User: The target is ribosomal RNA large subunit methyltransferase H from Thermotogaceae. Where does this 89-residue minibinder sit on it?

Target: MKIKIIVVGKLKGFATVAVQEYLKMLQGYSRIQIVQVKGSTYLDSSCDEHLLNQEAEQVMKHLKDDYVILLDERGKEYDSIGFAKHFEGLLALPKSLVFVIGGPFGVSETLRKRADEMISLSKLTFTHQLAVVVLLEQLLRAFKIINNEKYHY

Starting binder: HNLTKEERFDLAFDTLMDNAQRAVAEARKRGEDTEEALEAVMEAAKAEHPQYQHSLEFQDGFAYVQVVEGDDEDDDDDYIATAIVIVAQ

Folding the sequences together gives this model.
Amino acid sequence: MKIKIIVVGKLKGFATVAVQEYLKMLQGYSRIQIVQVKGSTYLDSSCDEHLLNQEAEQVMKHLKDDYVILLDERGKEYDSIGFAKHFEGLLALPKSLVFVIGGPFGVSETLRKRADEMISLSKLTFTHQLAVVVLLEQLLRAFKIINNEKYHY
Amino acid sequence: HNLTKEERFDLAFDTLMDNAQRAVAEARKRGEDTEEALEAVMEAAKAEHPQYQHSLEFQDGFAYVQVVEGDDEDDDDDYIATAIVIVAQ
């Protein structure tokens, strides 16, 4: 059972340590691969749709006939039980699962159109590094709920 | 084969992880050193794909496997793939 997480931008410092810890805890449930794709350089915090399209093209090069779940503020929000039930359904699909986390200004419309669904982790904004860590936490919690296990602390 | 650069990278990493999982599982079954088995897989991968940077770090019965395509500091086309293998006996 394999899950891929594509993130636009590099993971550094605390995020690297946190990811390693979550990968250890998740190993018994799923093989998780994290692919980091170089993000575009943005000037003055301004958003440029051309730069978002460049990021989308880089992500798209790593997608095949996958079921793509895009993390996006416009996506559906779940509580922990609801997400676990939904995720159990996704694991039963005859496709590989790929989660996509965009850069600091989100994702282009091209990537939204490719996505098979969109999920929102929160209405609050996260950095790409925190979004990866939060996603891994939610996957771990979902696996424990699916398997009727207690999540420790 | 007319694979793109990205498709070749993804296939190489998937193949490496499949070989790693298999070699470790076989070593465990035979009571052989699982870390040595994984190291051998990594050396074969380095030889087959010298264009990539391969790294392996062991910690607490886990191995962190990383493959980088391109310049790992400032190349716009860098791809970094990371996954783990259980090497505990």

Advisor: The binder's third strand pairs with the target strand carrying Ile34 and Gln36, while its first helix and second strand reach the flanking target helices. All structures and binding effects here are computed predictions, not measurements. Each trial is compared with the template, the best design so far.

User: Evaluate how Asp14→Met affects this binder.

Advisor: It probably underperforms the start. In the first helix, Asp14 forms a salt bridge with target Lys2 and a hydrogen bond with target Gln33. Hydrophobic methionine may suit this polar patch poorly, but the variant has no reliable pose to confirm that.

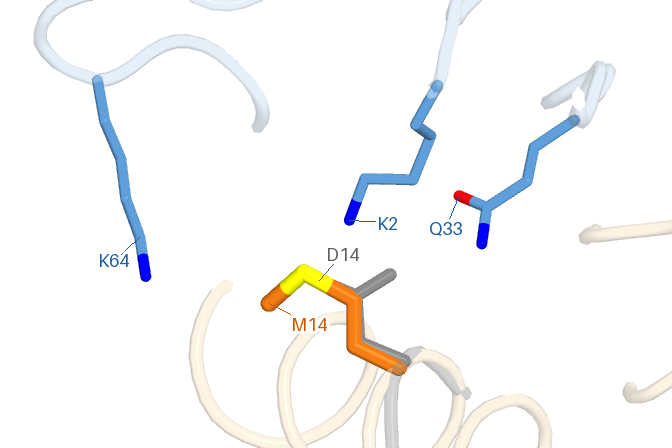
Asp14→Met overlaid on the template's pose near target Lys2, Gln33 and Lys64, with the old side chain gray, the new orange and target residues blue. Here and below, any dashes link polar atoms that lie close in one sampled model; the text goes by what most predictions agree on, which may be fewer bonds.

User: Should I expect Asp10→Thr with Met17→Glu to boost binding?

Advisor: No, expect little change. In the first helix, Thr10 keeps the hydrogen bond to target His62 but loses the packing. Glu17 bonds with target Arg31 and Gln33, which methionine only grazes. Losses elsewhere, including the salt bridge to target Lys61, may offset that gain. The template stays.

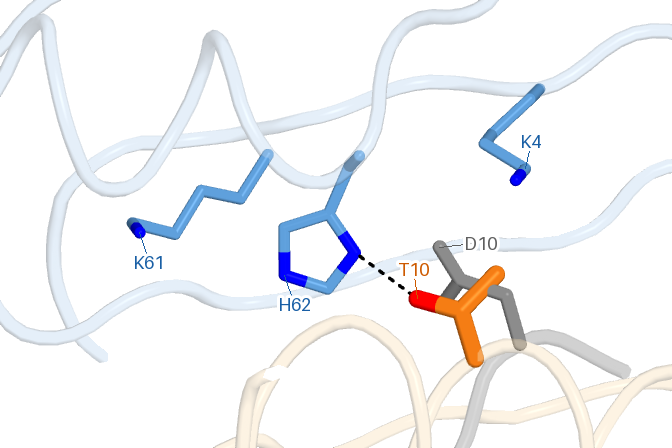
Asp10→Thr beside target Lys4, Lys61 and His62.

User: Is binding diminished in the Ile80→Phe variant?

Advisor: Yes, predicted binding falls sharply. In the third strand, Ile80 pairs backbones with target Gln36 and rests against it. The variant cannot be placed confidently; perhaps a bulky ring suits this pairing less than a beta-branched side chain, which favors strands.

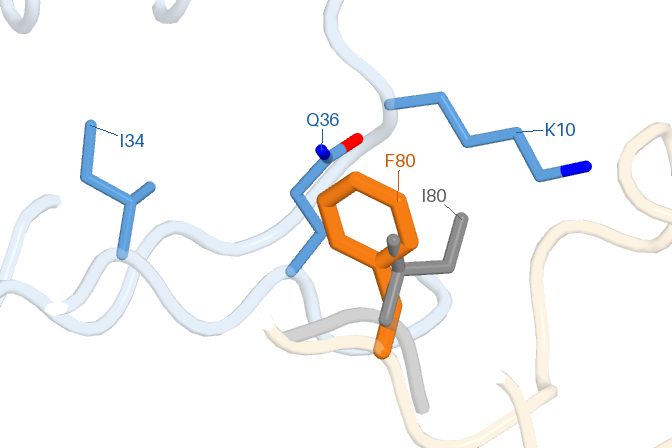
Ile80→Phe overlaid on the template's pose near target Lys10, Ile34 and Gln36.

User: How do Asp14→Ser, Asp77→His and Ile84→Thr together compare with the template?

Advisor: They probably match it and are not kept. Ser14 gives up the bonds to target Lys2 and Gln33, while loop residue 77 gains contact with target Lys10. In the third strand, Thr84 still touches target Leu23 and trades packing for hydrogen bonding at target Gln27. Gains and losses may cancel.

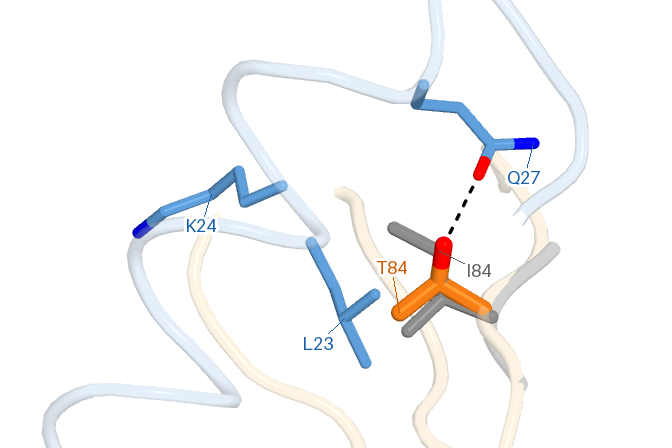
Ile84→Thr beside target Leu23, Lys24 and Gln27.

User: Should Glu6→Lys with Ile80→Met boost binding?

Advisor: No, expect a large decline. No dependable pose emerges. Glu6, in the first helix, forms a salt bridge with target Lys61, so lysine may be repelled, and methionine removes the branching opposite target Gln36. Either or both could be responsible.

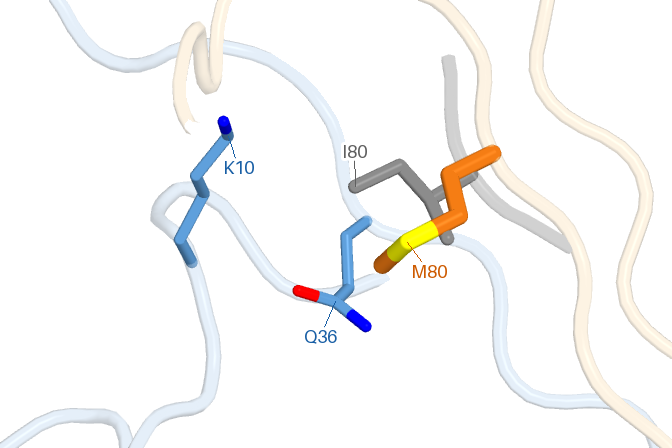
Ile80→Met overlaid on the template's pose near target Lys10 and Gln36.

User: Does Asp77→Trp diminish binding?

Advisor: No, predicted binding is greatly enhanced, and this becomes the template. Asp77 has no stable partner, whereas tryptophan lies against target Lys10, Gln36, Val37 and Lys38. Its broad ring plausibly anchors the loop by covering their nonpolar portions. Binder Asp72 also gains a salt bridge to target Lys10, and binder Asp75 a backbone hydrogen bond with target Lys38.

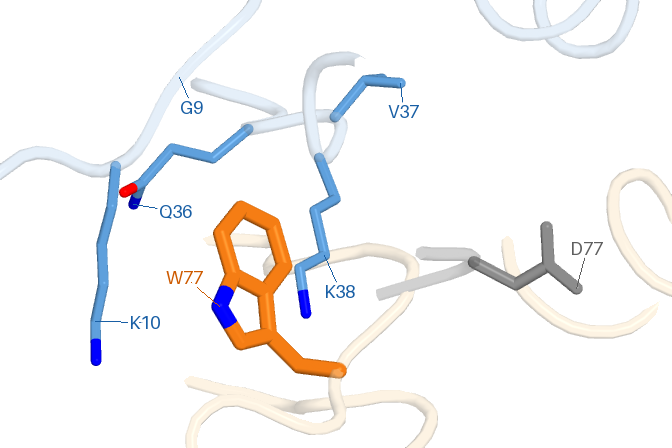
Asp77→Trp near target Gly9, Lys10, Gln36, Val37 and Lys38, with the old binder overlaid on the new pose.

User: Evaluate Phe62→Trp, Asp78→Val and Ile80→Thr together.

Advisor: They probably match the template, which stays. In the second strand, Trp62 keeps contact with target Lys24 but loses target Gln27. Val78 and Thr80 preserve backbone pairing with target Lys38 and Gln36, and Thr80 swaps packing for a hydrogen bond to the latter. Threonine is beta-branched too, which may explain its tolerance.

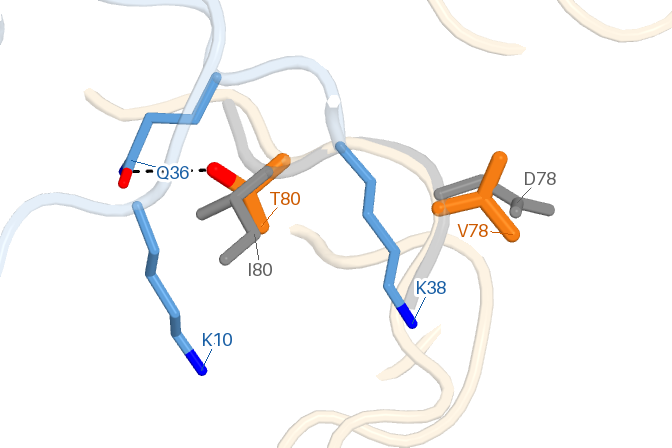
Ile80→Thr and Asp78→Val beside target Lys10, Gln36 and Lys38.

User: Should I expect a boost from Met17→Leu, Gln21→Glu and Ile84→Ala?

Advisor: Yes, a boost is likely, and all three enter the template. Leu17 settles against target Arg31 and Gln33, which methionine hardly reaches. One helical turn along, binder Glu21 replaces a hydrogen bond and packing with a salt bridge to that arginine. Ala84 still touches target Leu23 and makes a backbone hydrogen bond with target Gln27. A better fit around the arginine may help, but no replacement is isolated.

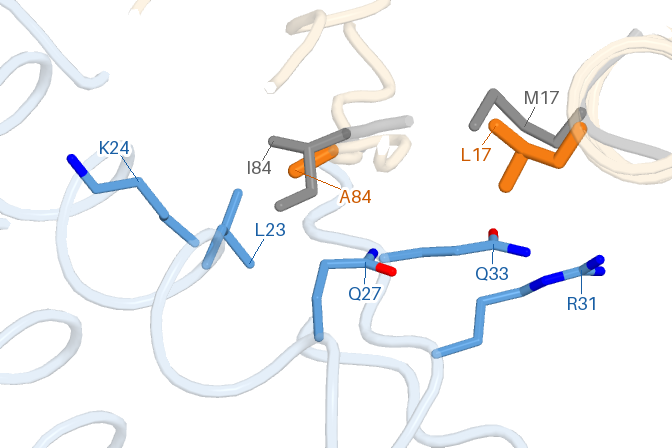
Ile84→Ala and Met17→Leu among target Leu23, Lys24, Gln27, Arg31 and Gln33.

User: Is binding diminished with Glu6→Ala and Tyr64→Phe?

Advisor: No, it is predicted to improve, and both carry forward. Ala6 loses the salt bridge but still rests on target Lys61 and His62. In the second strand, Phe64 gives up a hydrogen bond to the backbone of target Gln20, keeps packing there and adds target Lys24, which binder Gln59 now hydrogen-bonds. The two lost bonds seem dispensable, though the credit cannot be divided.

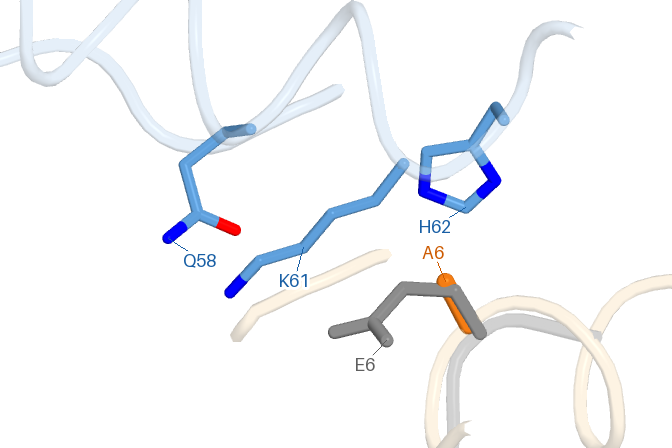
Glu6→Ala beside target Gln58, Lys61 and His62.

User: How does binder Glu21→His compare with the template?

Advisor: It probably performs about equally and is not kept. Histidine leans on target Arg31 in place of the salt bridge. Binder Leu17 loses that arginine, and binder Asp14 its bridge to target Lys2. The contacts do not explain why this costs so little.

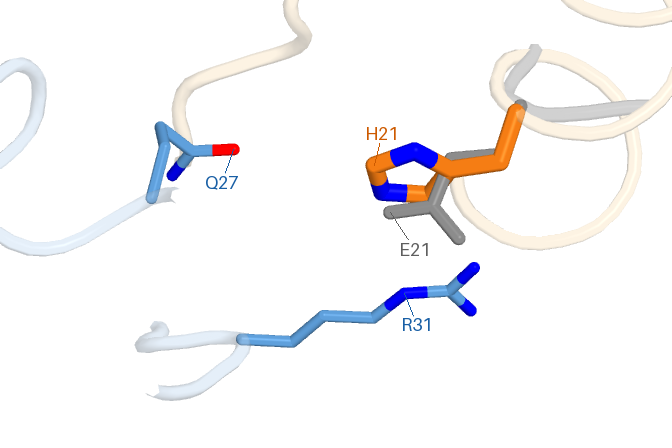
Glu21→His beside target Gln27 and Arg31.

User: Would Asp60→Trp, Asp76→Gln and Trp77→Glu boost binding?

Advisor: No, expect a decline. Among these loop residues, Trp60 loses the salt bridge to target Lys24, while Gln76 gains a hydrogen bond to target Lys38. Glu77 bonds with target Lys10 but gives up tryptophan's broad packing. That loss is a plausible cause, given the earlier single replacement at 77, though the others may contribute.

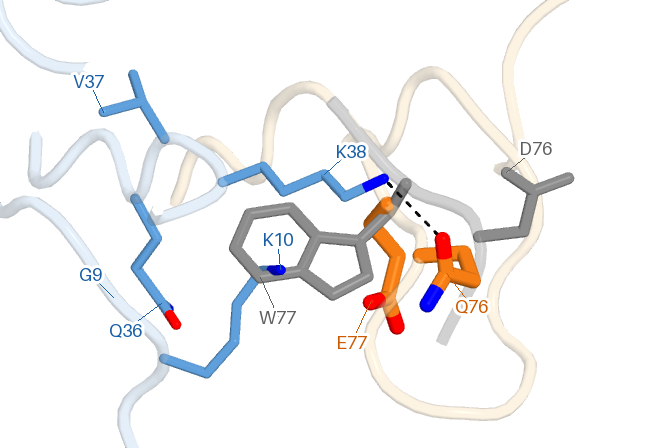
Trp77→Glu and Asp76→Gln near target Gly9, Lys10, Gln36, Val37 and Lys38.

User: Is binding diminished in the Ala84→Ser variant?

Advisor: No, it is predicted to be essentially undiminished, and the template stays. Alanine nestles against target Leu23 and Gln27, whereas serine only hydrogen-bonds to the glutamine. This partly polar spot seems to accept either chemistry.

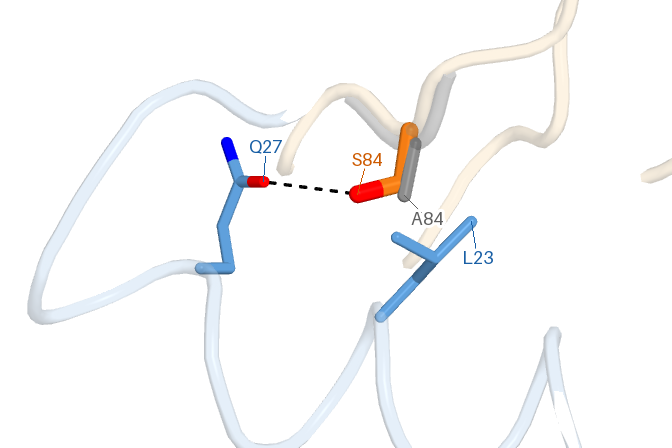
Ala84→Ser beside target Leu23 and Gln27.

User: Evaluate Phe13→Trp with Ile86→Val.

Advisor: The pair probably matches the template and is not adopted. In the first helix, Trp13 hydrogen-bonds to target Gln33 where phenylalanine packs, and binder Asp14 loses its bonds to target Lys2 and Gln33. In the third strand, Val86 meets target Gln27 more fully than isoleucine does, perhaps compensating.

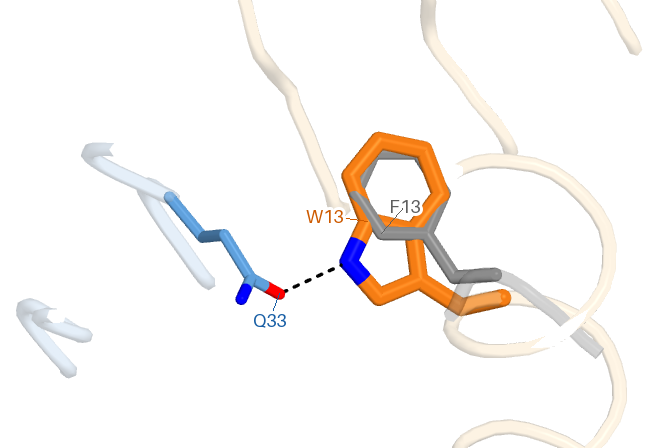
Phe13→Trp beside target Gln33.

User: Should I expect Leu17→Met with Gln59→Asp to boost binding?

Advisor: No, expect no real change, so neither is kept. Met17 holds target Arg31 but loses target Gln33. In the first strand, Asp59 turns a hydrogen bond with target Lys24 into a salt bridge, but sits near negatively charged target Glu21. Binder Asp60 sheds that same attraction and repulsion, so the role apparently just moves one residue.

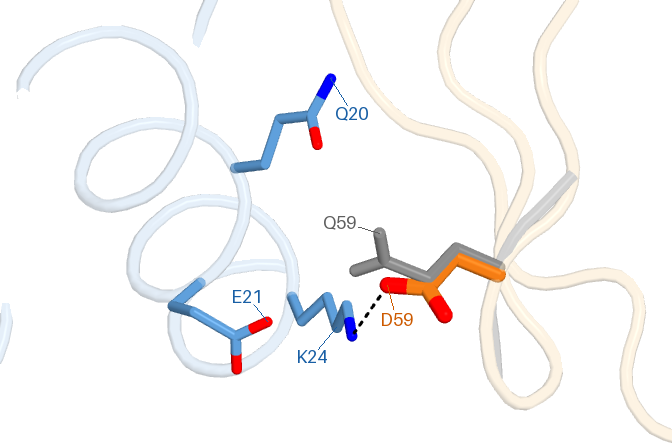
Gln59→Asp beside target Gln20, Glu21 and Lys24.

User: Does Phe64→Ile diminish binding?

Advisor: No, modelled binding is about level, and the template stays. Isoleucine covers target Gln20 and Lys24 as phenylalanine does, suggesting that an aromatic ring is not essential here.

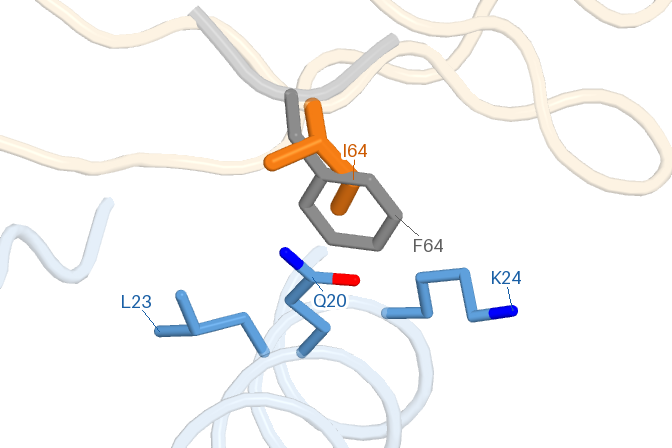
Phe64→Ile beside target Gln20, Leu23 and Lys24.

User: Evaluate Gln59→Trp, Phe64→Val and Tyr79→Leu together.

Advisor: They probably underperform the template. Trp59 and Val64 touch target Gln20, but both positions lose target Lys24, as does binder Asp60. In the third strand, Leu79 keeps target His62 and adds target Val37. Releasing the lysine may explain the decline, though no single replacement can be blamed.

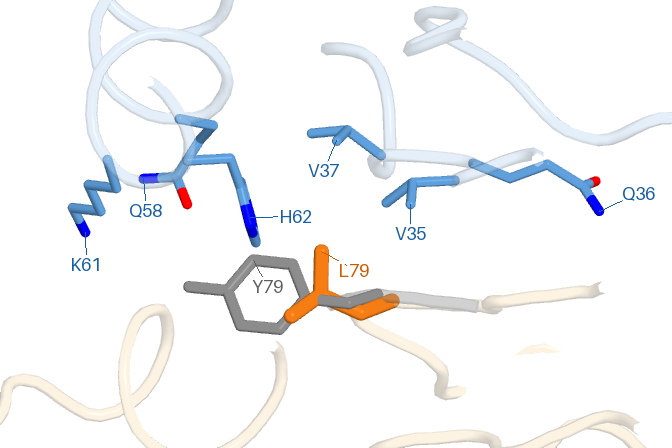
Tyr79→Leu among target Val35, Gln36, Val37, Gln58, Lys61 and His62.

User: Which design ranks highest overall?

Advisor: The one carrying Glu6→Ala, Met17→Leu, Gln21→Glu, Tyr64→Phe, Asp77→Trp and Ile84→Ala. It has a confident modelled interface and is predicted to bind far better than the start.

Its sequence: HNLTKAERFDLAFDTLLDNAERAVAEARKRGEDTEEALEAVMEAAKAEHPQYQHSLEFQDGFAFVQVVEGDDEDDDWDYIATAAVIVAQ

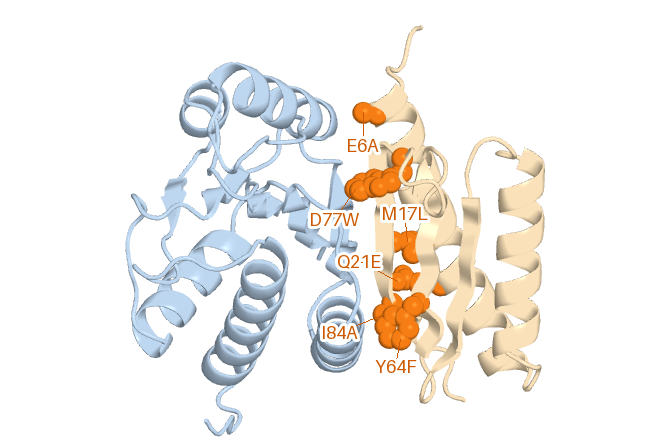
The whole final complex, with the target pale blue, the binder pale orange and side chains that differ from the start as orange spheres.

User: What does this target want from a binder?

Advisor: The predictions favor backbone pairing from binder positions 78, 80 and 82 to target Lys38, Gln36 and Ile34, with beta-branched isoleucine or threonine at 80. The clearest preference is tryptophan at binder 77, spanning target Lys10 and Gln36 through Lys38.

On the binder's first helix, they favor acidic residues facing target Lys2, Lys4 and Arg31, with Phe13 and Leu17 packing alongside, although individual salt bridges can be spared. Alanine suffices at binder 6 and 84. Around target Lys24, they favor phenylalanine or isoleucine at binder 64 and a polar or acidic partner at binder 59 or 60.

In the binder, they argue against methionine at 14 and phenylalanine at 80. On the less certain evidence of combined replacements, they also disfavor lysine at 6, methionine at 80, glutamate in place of Trp77, and stripping away the contacts with target Lys24.